# Editing a minibinder against an Acetobacter repressor

The target is a transcriptional repressor from Acetobacter, or possibly one domain of it.

Target sequence: MLACSERNCFSSVFKGIPSSMNLTARSIDILEDRCQQAGIKMTDVRRALLFGILESGANSTANDIWKTLKFLTENRRCPSQASVQRTLNLMVDRLILRRDVTPDRLWRYSIMPESQESFSIIFVNIETGQKISCNAPEVKIFLRRFTIEHGLKIQSVTFVVKSRERS

Starting binder, 89 residues: NFEKLLEIISKFLKKYKSKATKKVRKIFKKLKKAYEKSGGKITKEVKKAIRKFKRKLFELLIKADKNKFRIFAKLFQFVLKYIKLFLKQ

Predicted starting complex, target first:
Amino acid sequence: MLACSERNCFSSVFKGIPSSMNLTARSIDILEDRCQQAGIKMTDVRRALLFGILESGANSTANDIWKTLKFLTENRRCPSQASVQRTLNLMVDRLILRRDVTPDRLWRYSIMPESQESFSIIFVNIETGQKISCNAPEVKIFLRRFTIEHGLKIQSVTFVVKSRERS
Amino acid sequence: NFEKLLEIISKFLKKYKSKATKKVRKIFKKLKKAYEKSGGKITKEVKKAIRKFKRKLFELLIKADKNKFRIFAKLFQFVLKYIKLFLKQ
């Protein structure tokens, strides 16, 4: 008797996919969520670029990523090199990607590891004692970038404020 | 080997039949027809059909809603791996 069910046959065929490619599917979901949480509006072009980055692999140049996009799109409505570069710059700015210079003097892009650090941002009204949590991704990215640049680790953030005056 | 790839894609597209997959299903039918017409060989015409299918599947994936994105991403990665091998021939 054949021990392989139709579902098991599907699983068997899909087992031929390398672990990195399986992680690629999950990584795309995670990266898109990270982009949205970083305040990046996800367009078709930007979503396609995430695939280009993942398929190109770590330490890819902008040209490598653009060539990968040409392959994925079969050069139909492929984003321009300028568009790719602008989007890569945005993703570096929002800590989705890191940019390094290698001995060949080219900028190379890799996925920035997701930070394991979590911290809260609280606004405390000095007049009322009211506390407001801040979840704005732009504020968190700015603080994290600044502290990374200076070798600092954030423990907590408290802003002290007053009520806005009535006009 | 390529025939098994076509069978898996066919089953997948039947399971997810919708307006969103209509163009991809049409292109897949053309790919199957080109492969049958070639007598089961990866000819220039079959490679052209493979490339068109890959492009349309990628376009579908890019526009997929969150509920279907993971599923289509898995299919695309599977297809991409095997299509690269056949296009290298």

The site combines hydrophobic target residues (M21, I28, F51, F71, L72) with charged ones (D29, E32, D44, R47, E55, E74). The binder meets it mainly through helices 3 and 4.

All structures and outcomes here are computed, not measured. Each candidate edits the binder and is compared with the reference, the best design so far.

## R55P + A73R

What happens when binder R55, lying against target T73, E74 and R76, becomes proline, and A73, against target A25, becomes arginine?

The candidate ranks worse. R73 forms salt bridges with target D29 and E32 but approaches the positive R47, and binder F69 loses contact with target I28, R47 and F51. Either crowding by arginine or a proline distorting helix 3 could be responsible.

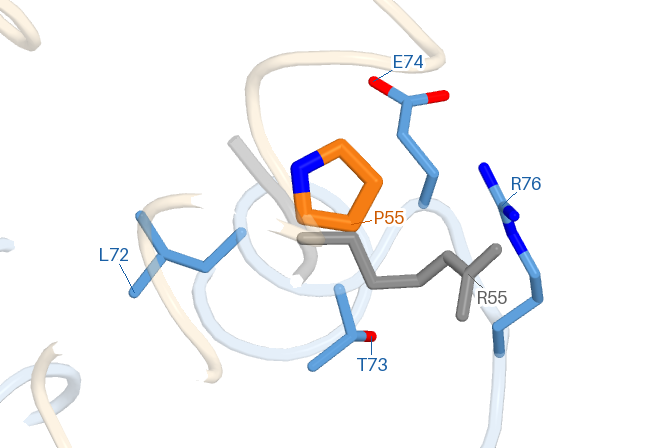
R55P near target T73, E74 and R76, with the old side chain gray, the new one orange and target residues blue. Here and below, any dashes link polar atoms that lie close in one sampled model; some don't hold up in repeat predictions, and the text doesn't count them.

## I62E

Binder I62 nestles against target D44, R47 and A48, with a backbone hydrogen bond to R47. How does glutamate fare there?

It ranks far worse, and the binder can no longer be placed reliably. Pushing a negative charge into a snug spot beside target D44 is probably costly.

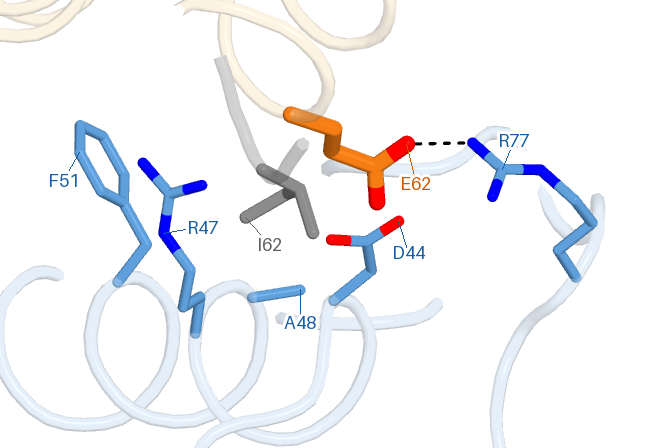
I62E with target D44, R47, A48 and F51.

## K11V + F78Y

Binder K11 has no consistent partner, while F78 rests on target V13 and I17. What do valine and tyrosine change?

The ranking is essentially unchanged, so the reference stays. V11 reaches target F10 and V13, while Y78 keeps only I17. These peripheral contacts may matter little, or may offset each other.

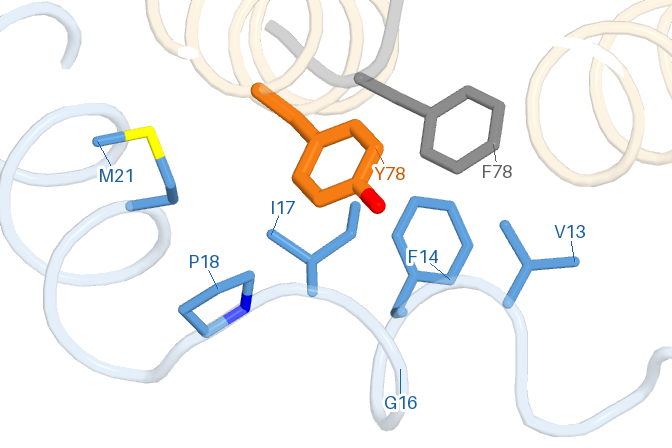
F78Y near target V13, F14 and I17.

## K63S

Binder K63 only grazes target D44 and R47. Does shortening it to serine matter?

Predicted binding stays about level, and the edit is not kept. S63 grazes the same residues, suggesting that the lysine contributes little.

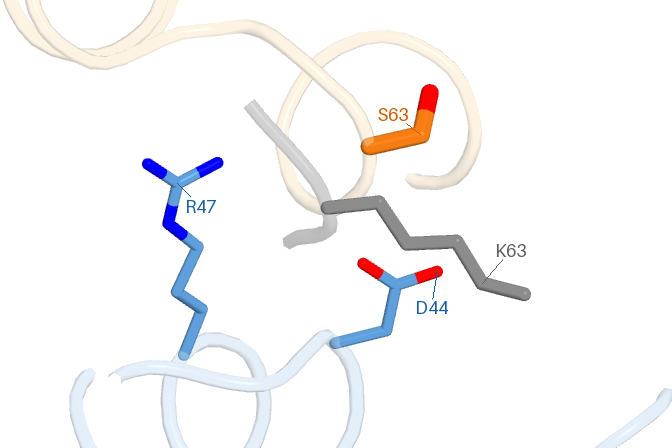
K63S beside target D44 and R47.

## K63L

What if the same lysine, at the fringe of target D44 and R47, becomes leucine?

The edit is computed to be strongly unfavorable, leaving no dependable binding pose. Leucine may suit these charged surroundings less than lysine or serine, but such faint contacts don't explain so large a drop.

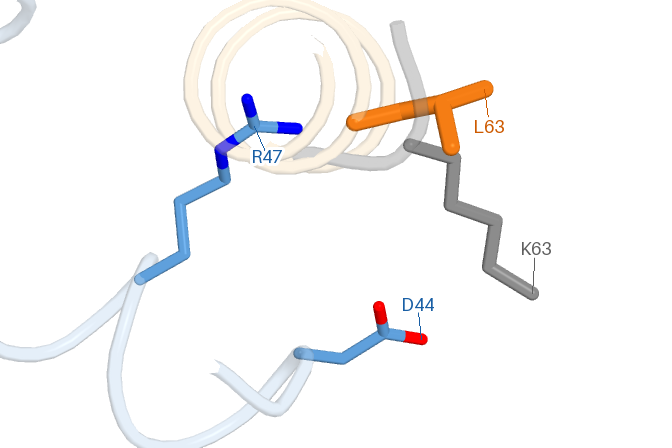
K63L laid onto the reference pose, beside target D44 and R47.

## Q77K + K84R

Binder Q77 touches target M21 and hydrogen-bonds to T24 and the A25 backbone. K84 pairs with target E55 and leans on F71. How do lysine and arginine compare?

The pair is expected to reduce affinity. R84 preserves its predecessor's contacts, but K77 retains only target M21. Position 77 is the likelier culprit, perhaps because a charge sits poorly in this largely nonpolar patch.

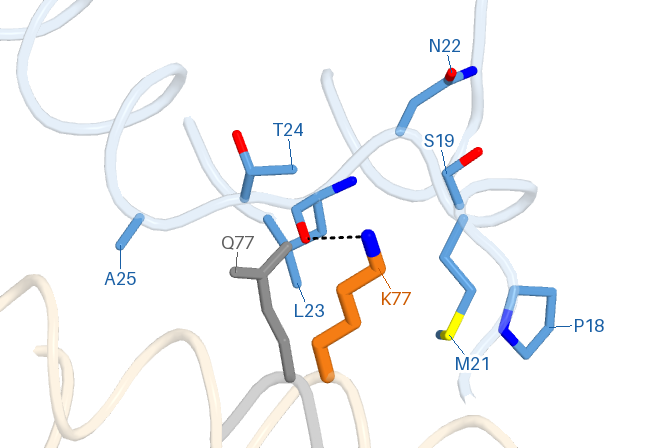
Q77K near target M21, T24 and A25.

## L80F

Binder L80 sits against target E55, F71 and L72. What does an aromatic ring do here?

The candidate is predicted to bind more weakly. F80 meets the same partners, so its extra bulk may simply fit less comfortably.

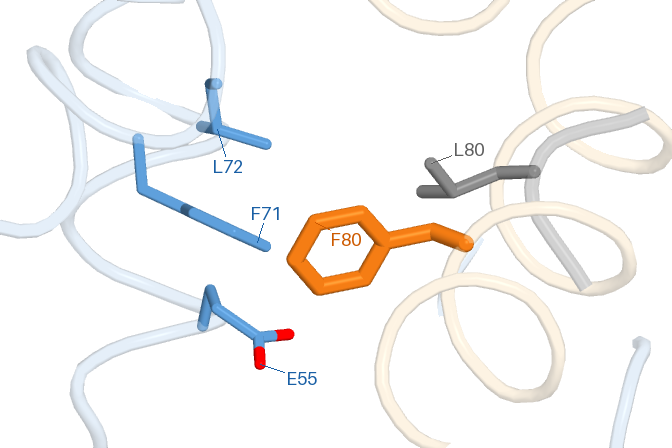
L80F against target E55, F71 and L72.

## R51E + L80A + K84W

Binder R51 contacts target E74, L80 touches E55, F71 and L72, and K84 bridges to E55. What follows from replacing all three?

The result ranks far worse, with the binder's position left uncertain. Each edit has a plausible cost: glutamate may repel target E74, alanine offers less hydrophobic surface, and tryptophan cannot form the salt bridge. Their shares can't be separated.

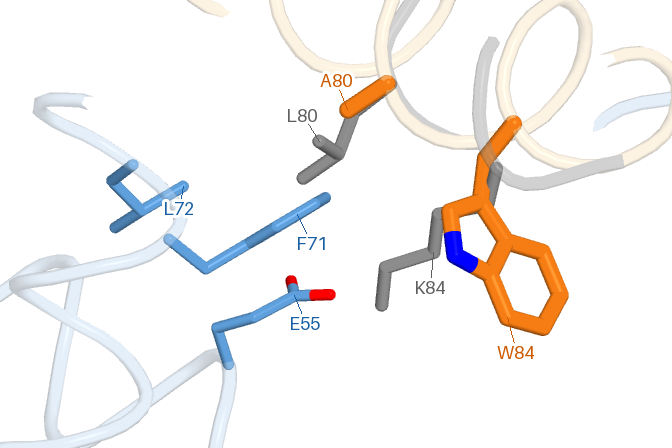
L80A and K84W laid onto the reference pose, with target E55, F71 and L72.

## I8V + I62M

Binder I8 skims target V13, and I62 fits against D44, R47 and A48. How do valine and methionine perform?

Together they are expected to hurt. V8 remains marginal, while M62 keeps target R47 and A48 but loses D44. Flexible methionine may fill this spot less well than a branched side chain, though I8V could contribute.

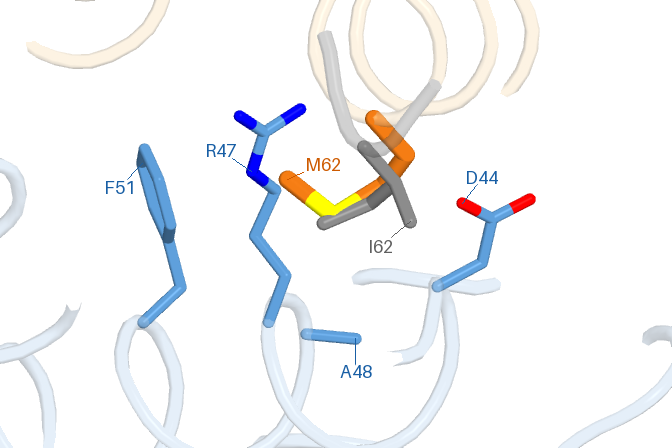
I62M with target D44, R47, A48 and F51.

## F76D

Binder F76 lies against target L72. What is the effect of aspartate?

The candidate ranks far worse, and no trustworthy complex emerges. Trading a ring for a charge beside target L72 and F51 likely removes hydrophobic packing and strands the carboxylate away from water.

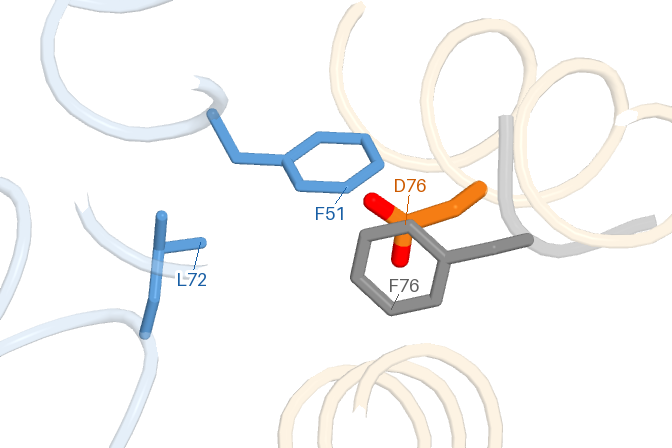
F76D near target F51 and L72.

## I62Y + L80R + K84R

Binder I62 contacts target D44, R47 and A48, while L80 and K84 share E55 and F71. How do three larger side chains fare?

They are predicted to bind far more weakly, without a settled pose. Tyrosine may be too big at 62, and arginine at 80 brings charge to a hydrophobic contact. No single edit can be blamed.

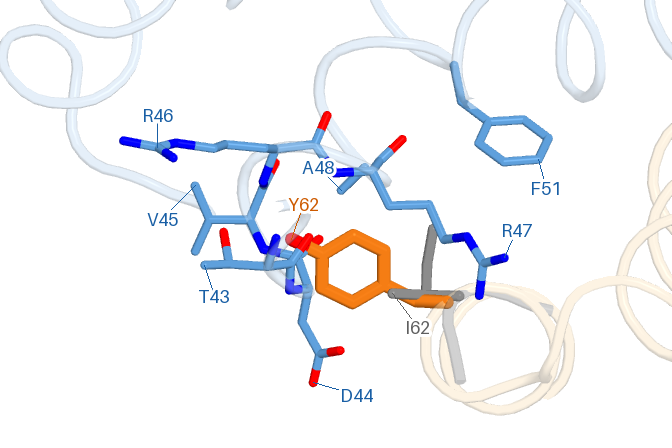
I62Y laid onto the reference pose, near target D44, R47 and A48.

## K11E + K74A + F78T

Binder K11 lacks a steady contact, K74 brushes target F14 and A25, and F78 rests on V13 and I17. What comes of reversing the first one's charge and shrinking the others?

This candidate ranks better and becomes the reference. E11 still has no stable partner, while A74 and T78 lightly touch the target around I17 and M21. Smaller side chains may let helix 4 settle more easily, but the contacts don't single out a cause.

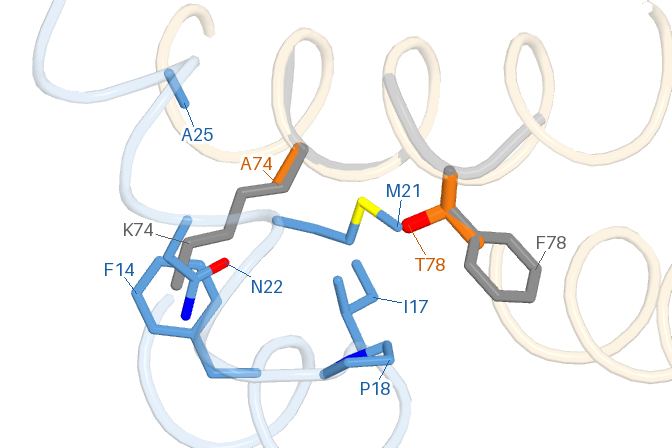
K74A and F78T near target F14, I17 and M21, with the old binder laid onto the new pose.

## F69R + K81M

Binder F69 now lies against target I28, R47 and F51, and K81 just reaches M21. What do arginine and methionine bring?

The pair is expected to enhance affinity and is carried forward. R69 keeps target I28 and F51 and adds salt bridges to D29 and E32, despite the nearby R47. M81 only skims target P18. Arginine's long stem and charged tip plausibly suit this boundary between hydrophobic and acidic surface, although neither edit is tested alone.

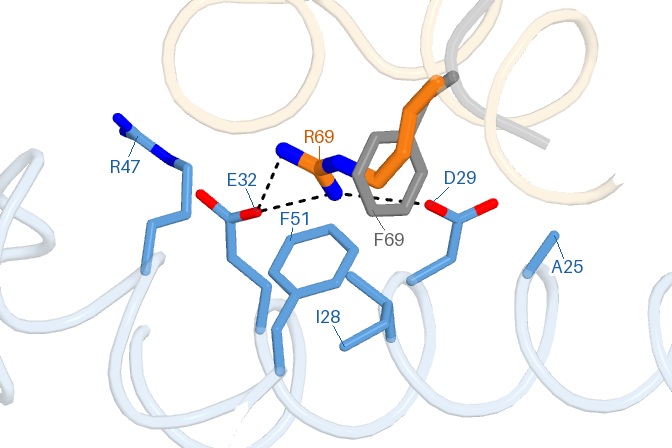
F69R among target I28, D29, E32, R47 and F51.

## K63S

In this reference, binder K63 has only a glancing contact with target D44. What does serine do in this setting?

Again the ranking holds roughly steady, and lysine stays. S63 makes the same faint contact, consistent with a minor role for the charge.

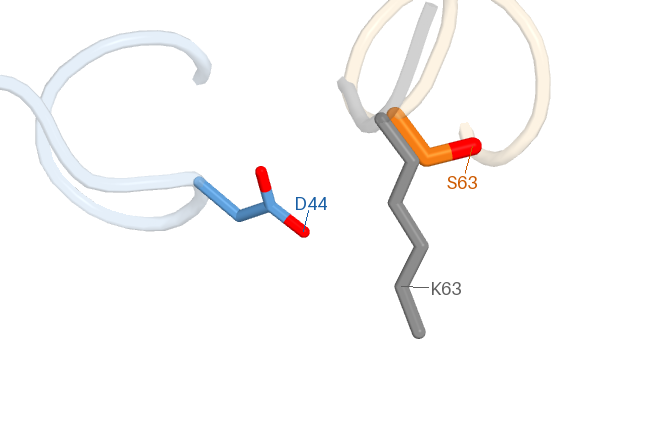
K63S beside target D44.

## Q77F

Binder Q77 now touches target M21 and T24, without its earlier hydrogen bonds. How does phenylalanine compare?

It is predicted to bind more tightly and becomes the reference. F77 keeps both partners and extends to target A25, I28 and F51. The ring probably fills a hydrophobic hollow that glutamine and lysine use poorly. Nearby, binder K66 gains a salt bridge to target D29 as R69 gives one up.

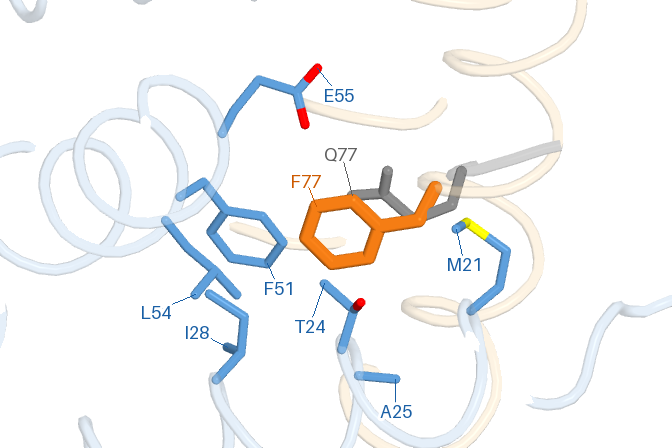
Q77F among target M21, T24, A25, I28 and F51.

## I62V

Binder I62 now contacts target D44, R47, A48 and F51. What happens when it is trimmed to valine?

The edit is computed to be about neutral and is not adopted. V62 keeps target D44, A48 and the backbone hydrogen bond to R47, though it loses F51. A compact, branched hydrophobic residue appears sufficient.

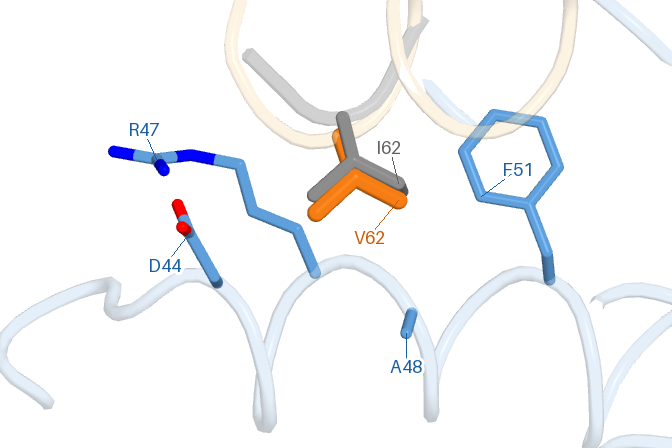
I62V with target D44, R47, A48 and F51.

## The resulting design

The best design carries K11E + F69R + K74A + F77 in place of Q77 + F78T + K81M. It ranks far better than the start, with a confidently predicted interface.

Final sequence: NFEKLLEIISEFLKKYKSKATKKVRKIFKKLKKAYEKSGGKITKEVKKAIRKFKRKLFELLIKADKNKRRIFAALFFTVLMYIKLFLKQ

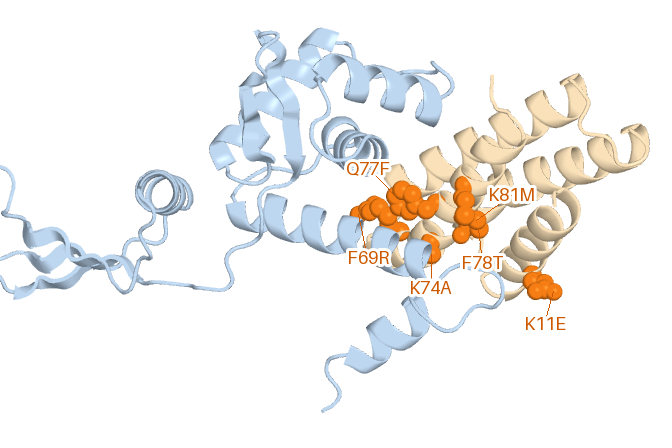
The final complex, with the target pale blue, the binder pale orange and changed side chains as orange spheres.

## What this target wants

The predictions favor a hydrophobic center. Binder F58, L61, F76 and F77 gather around target F51, and the ring at 77 is the one gain traced to a single edit. Position 62 suits isoleucine or valine, while position 80, against target F71 and L72, prefers leucine to phenylalanine.

Around that center, positive binder residues meet target acids: K66, R69 and R70 face D29, E32 and D33, K54 pairs with E74, and K84 with E55. Small residues at binder 74 and 78 and methionine at 81 also belong to the favored design, though they are tested only alongside other edits.

The predictions argue against acids at binder 62 and 76 and leucine at 63. Less certainly, because these edits come in combinations, they also disfavor proline at 55, methionine or tyrosine at 62, arginine at 73, lysine at 77, and alanine or arginine at 80.